Researcher: The target is the protein component of ribonuclease P, the enzyme that trims precursor tRNAs, from a Bdellovibrionales bacterium. The starting binder is a helical minibinder of 63 residues.

Target: MAHGNQSSGSRRDESLGPQRRIKRRQDFLRIQQGGRKARSRHLLLAMALPREAEQAESRLGITVTRKIDKRAARRNTFKRRIREHYRRLRSRLQQPTDIVVIALAGATELGFEELGRELKGVLRKAKLL

Starting binder: MSEDEEEEFLLNLFMRIIREYAEDGDISEAREFFNIGSDRFSDTPPLLKELEAFFDQVAEENQ

What does the site look like?

Modeller: The target's strands offer a hydrophobic surface of L44, A46, V100 and I102, with K37 and R39 alongside. A helix carries R25, F28 and Q32, and a loop presents T65, R66 and K67. All the structures and binding outcomes here are computed, and none is measured.

Researcher: Binder E8 in helix 1 forms a salt bridge with target R25, and E32 in helix 2 forms one with target R39. Would I regret ordering E8D/E32R?

Modeller: Probably; predicted binding gets worse, and the model cannot place the binder reliably. Aspartate shortens one acid's reach, while arginine puts a positive charge opposite another. Either could be responsible.

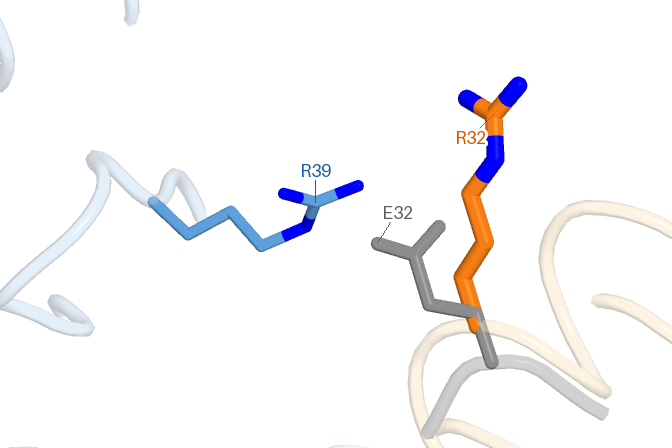
E32R near target R39, with the old side chain gray, the new one orange and target residues blue. Only one of the repeated predictions is pictured each time, with dashes for its possible hydrogen bonds; the discussion ignores those that don't recur across predictions.

Researcher: Binder E20 in helix 1 pairs with target K37, and F33 in helix 2 rests against target R39 and L44. Does E20S/F33Y disrupt association?

Modeller: Yes, predicted association weakens. Y33 keeps those contacts and adds a hydrogen bond to R39, but S20 only grazes K37. The lost salt bridge may outweigh the new bond, though this design doesn't separate them.

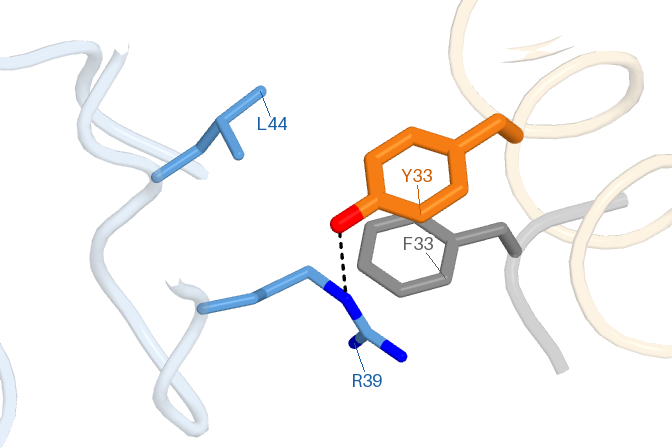
F33Y beside target R39 and L44.

Researcher: Binder L13 in helix 1 lies against target Q32 and A46. Is L13I likely to make the binder stickier?

Modeller: No, it is predicted to be less sticky, with no dependable bound arrangement. Isoleucine is equally hydrophobic but branches next to the backbone, which may fit this spot and the helix less well.

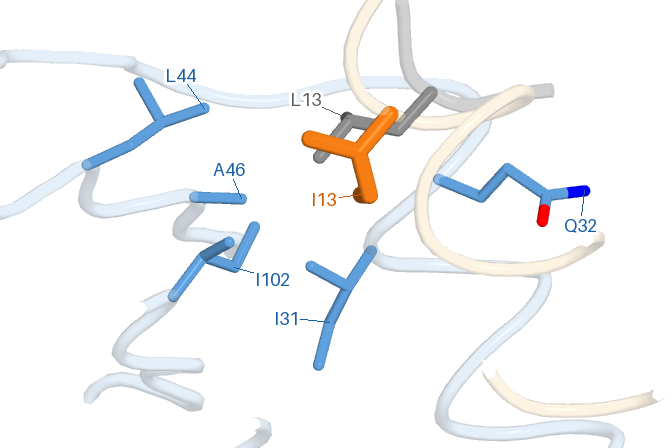
L13I among target I31, Q32, L44, A46 and I102.

Researcher: Binder D39 in helix 2 just brushes target K67. Is D39Y tolerated without loss of affinity?

Modeller: Yes, and predicted affinity even improves. Y39 settles against K67, and its ring probably gains more from the lysine's hydrocarbon stretch than the poorly engaged acid gained from its charge. This becomes the working design.

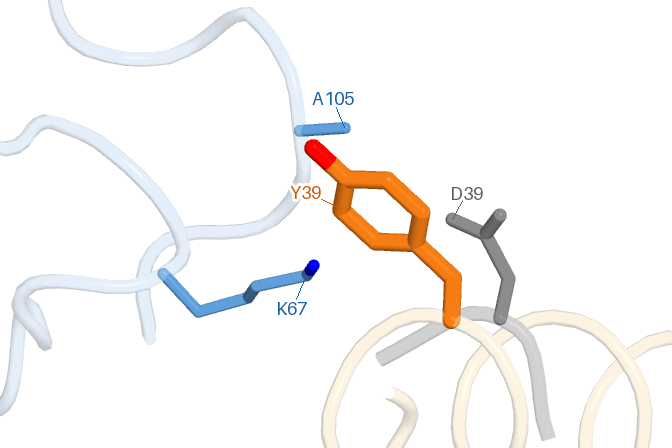
D39Y with target K67 and A105.

Researcher: What would you anticipate from E20Q, at the binder glutamate bridging to target K37?

Modeller: A large decline in predicted binding, with no convincing placement on the target. Glutamine is about the same size but neutral, so the charge near K37 seems to matter. That also fits the E20S/F33Y result.

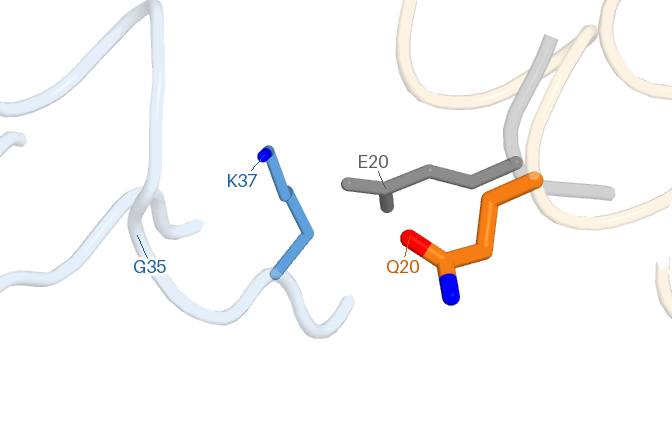
E20Q near target G35 and K37.

Researcher: Next along helix 1, binder Y21 leans on target K37. Is Y21E an order I'd regret?

Modeller: No, it improves predicted binding. E21 keeps that contact and takes over the salt bridge from E20. Although binder E32 also loses its bridge to target R39, position 21 may be the better place from which to pair with the lysine. The working design now carries D39Y/Y21E.

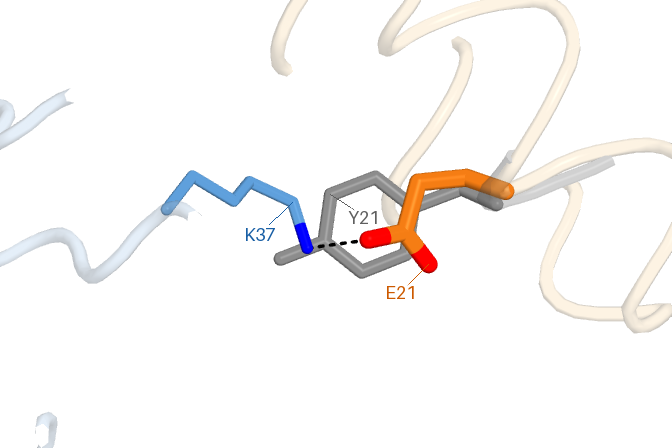
Y21E beside target K37.

Researcher: Binder R40 in helix 2 hydrogen-bonds to target T65 and lies against T65 and K67. Does R40D disrupt association?

Modeller: Yes, in the predictions it does. The binder sits differently, with D40 touching and hydrogen-bonding to target T63 instead. An acid might seem suited to this basic loop, but arginine's reach and hydrogen-bond donors apparently serve better.

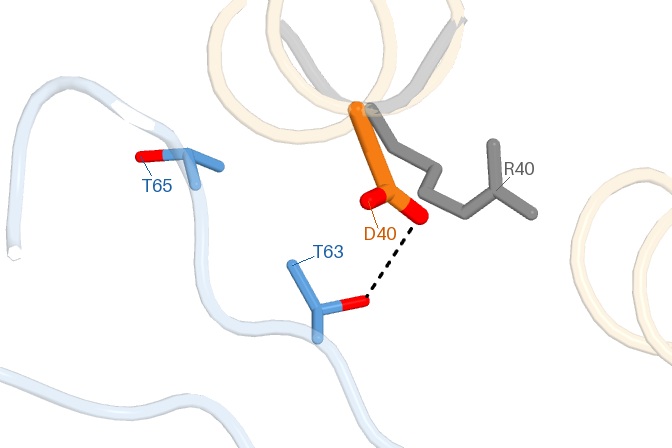
R40D with target T63 and T65, the old binder laid onto the new pose.

Researcher: Binder S42, in the loop after helix 2, hydrogen-bonds to target K67. Should S42Y make it stickier?

Modeller: No, it is predicted to be far less sticky. Y42 finds no lasting contact, and binder R40 gives up its bond to target T65 for contacts with I68 and the A103 backbone. The ring probably holds its hydroxyl too far out to replace serine's.

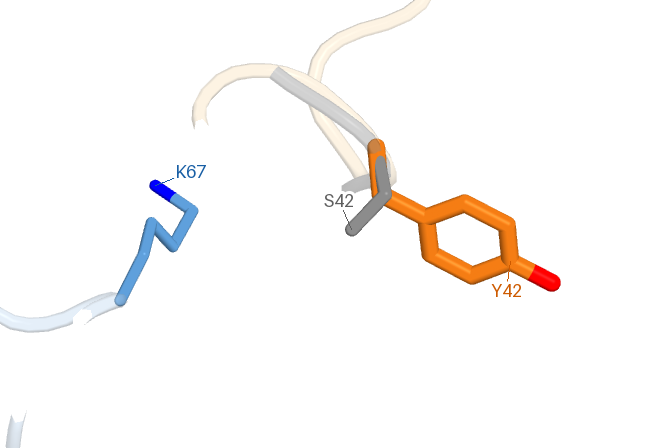
S42Y near target K67.

Researcher: Binder F33 now touches target K37, R39 and L44. Is F33Y tolerated on its own?

Modeller: Yes, and modelled affinity rises. Y33 stays against R39 and L44 and hydrogen-bonds to R39, so the hydroxyl plausibly adds a polar link while the ring keeps its seat. It joins the working design. E20S now looks the likelier culprit in the earlier pair, although the background has changed.

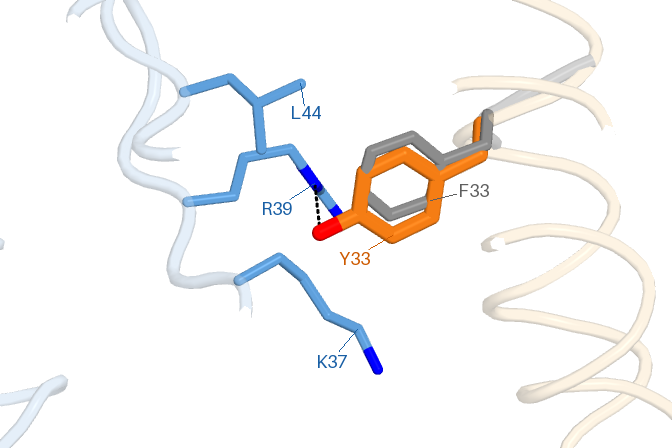
F33Y with target K37, R39 and L44.

Researcher: Binder S38 in helix 2 has no persistent contact with the target. What do you expect from S38A?

Modeller: Essentially no change in predicted binding. Alanine makes no lasting contact either, which probably explains it. The working design keeps serine.

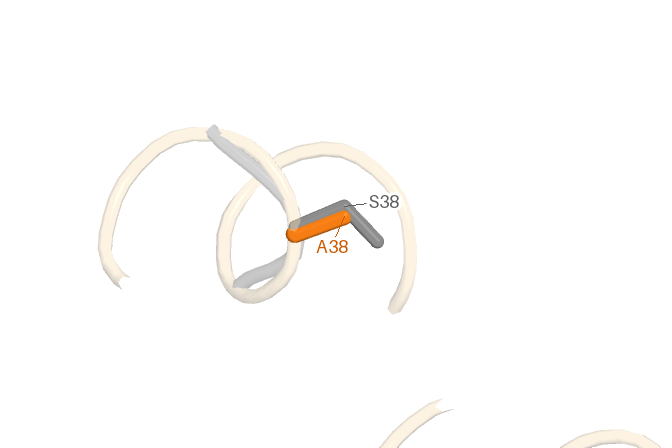
S38A, with no target residue close enough to draw.

Researcher: In helix 1, binder E3 forms a salt bridge with target R66, and L10 rests on target I102. Would I regret E3N/L10I?

Modeller: Probably; predicted binding gets much worse. N3 loses hold of the target, I10 still meets I102, and binder R40 loses its bond to target T65. The missing charge is a plausible cause, but the altered shape at position 10 could contribute.

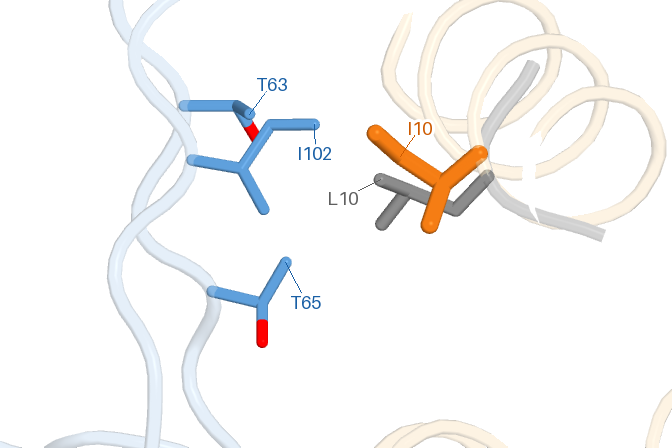
L10I with target T63, T65 and I102.

Researcher: Binder D26 sits in the loop between helices 1 and 2, without a regular target partner. Does D26N disrupt association?

Modeller: No, predicted association is about the same. N26 also stays clear, so this charge seems to matter little. The working design is unchanged.

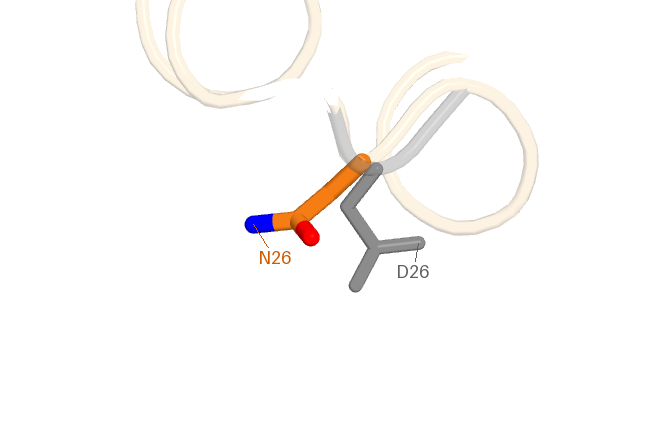
D26N, with no target residue near enough to show.

Researcher: Also in helix 1, binder E6 touches target T63 and T65. Binder R16 lies along target Q32 to G35, hydrogen-bonding to the backbone of I31, Q32 and G35. Is E6Q/R16N likely to be stickier?

Modeller: No, the prediction is much less sticky. Q6 keeps only T63, and N16 keeps only the bond to the Q32 backbone. Losing arginine's network looks costly, but the pair alone can't apportion the effect.

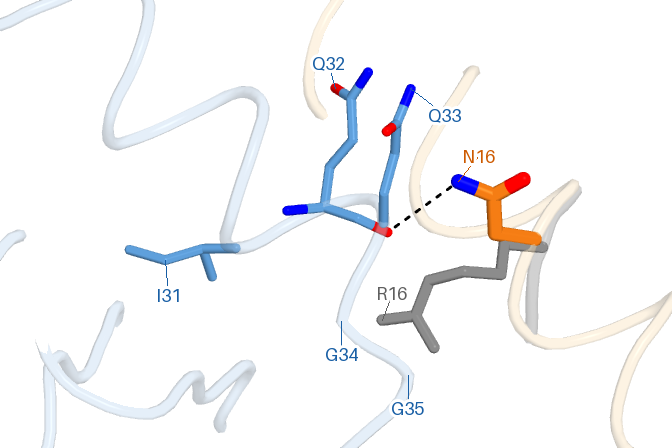
R16N beside target I31, Q32, Q33, G34 and G35.

Researcher: Binder D43, in the loop beside S42, now makes only glancing contact with target K67. Is D43E tolerated?

Modeller: No, predicted affinity is lost, even though E43 lies against K67 and forms a salt bridge. Elsewhere, binder R16 loses target G35 and binder Y39 loses target A105, while binder E7 gains a bond to target T65. The longer acid may shift the whole binder, but the contacts don't settle it.

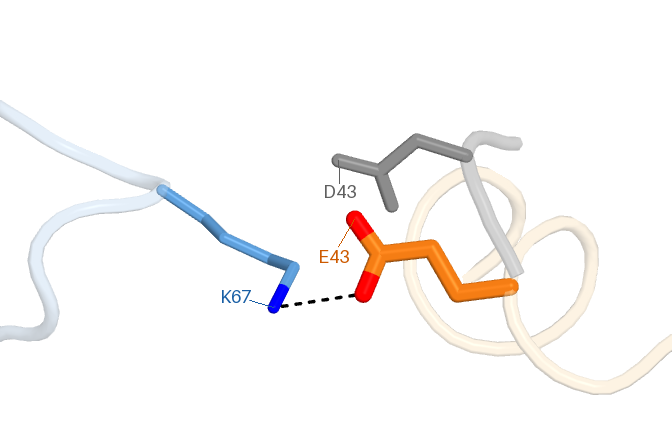
D43E with target K67, the old binder laid onto the new pose.

Researcher: What would you anticipate from R16N alone, at the binder arginine that grips the target backbone from I31 to G35?

Modeller: A decline in predicted binding. Again only the bond to Q32 survives, presumably because asparagine is too short to span that stretch. The drop is smaller than with E6Q/R16N, suggesting that E6Q added harm there.

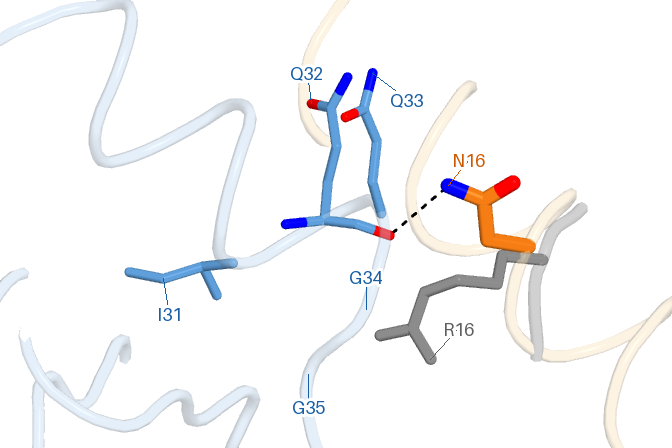
R16N with target I31, Q32, Q33, G34 and G35.

Researcher: Binder E7 in helix 1 has no stable target contact, and binder E32 now hardly reaches target R39. Would I regret ordering E7L/E32V?

Modeller: No, predicted binding improves. L7 rests on target T65, V32 remains marginal at R39, and binder E3 gains contact with T65 and a hydrogen bond to the R66 backbone. Leucine may suit threonine's methyl group, but neither substitution can be credited alone. Both enter the working design.

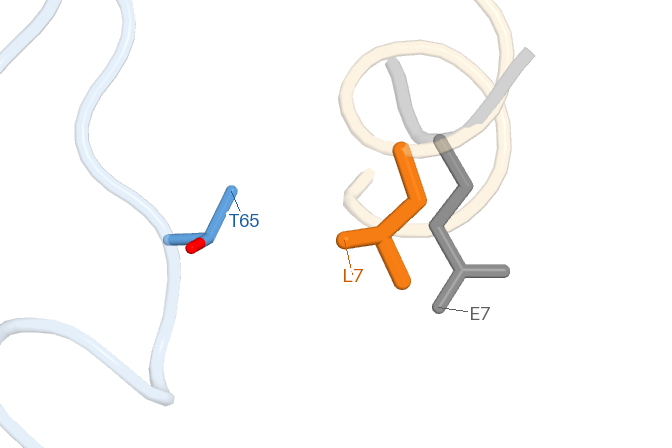
E7L beside target T65.

Researcher: Which design is best overall?

Modeller: That one, carrying E7L/Y21E/E32V/F33Y/D39Y. Its predicted binding is far better than the start's, and its interface is modelled with confidence.

Final binder: MSEDEELEFLLNLFMRIIREEAEDGDISEARVYFNIGSYRFSDTPPLLKELEAFFDQVAEENQ

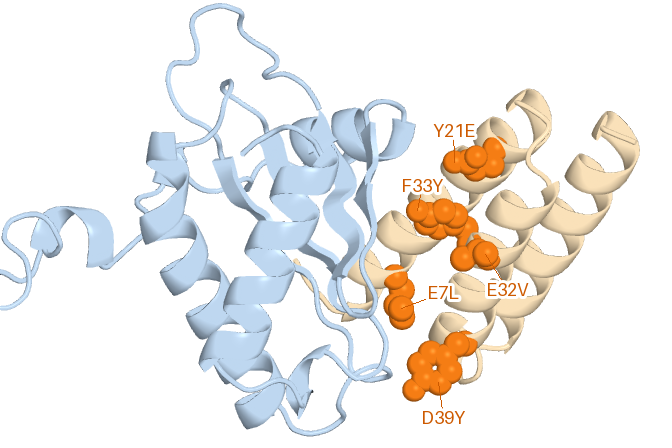
The final complex, with the target pale blue, the binder pale orange and side chains that differ from the start as orange spheres.

Researcher: So what does this target want from a binder?

Modeller: The predictions favor a hydrophobic face on helix 1, with binder F9 against target F28 and V100, L10 against I102, and L13 against A46. They favor long hydrogen-bond donors too: binder R16 for the backbone around target Q32, and binder R40 for the T65 loop.

The basic rim suits well-placed acids, with binder E21 at target K37 and, in the final model, E8 at R25, E29 at R39 and D43 at K67. Tyrosines at binder positions 33 and 39 suit target R39 and K67 respectively, and a small serine at 42 bonds to K67. The changes at 26 and 38 make little difference.

The predictions argue against isoleucine at 13, shortening either key arginine, a bulky ring at 42, a longer acid at 43, or leaving target K37 without an acidic partner.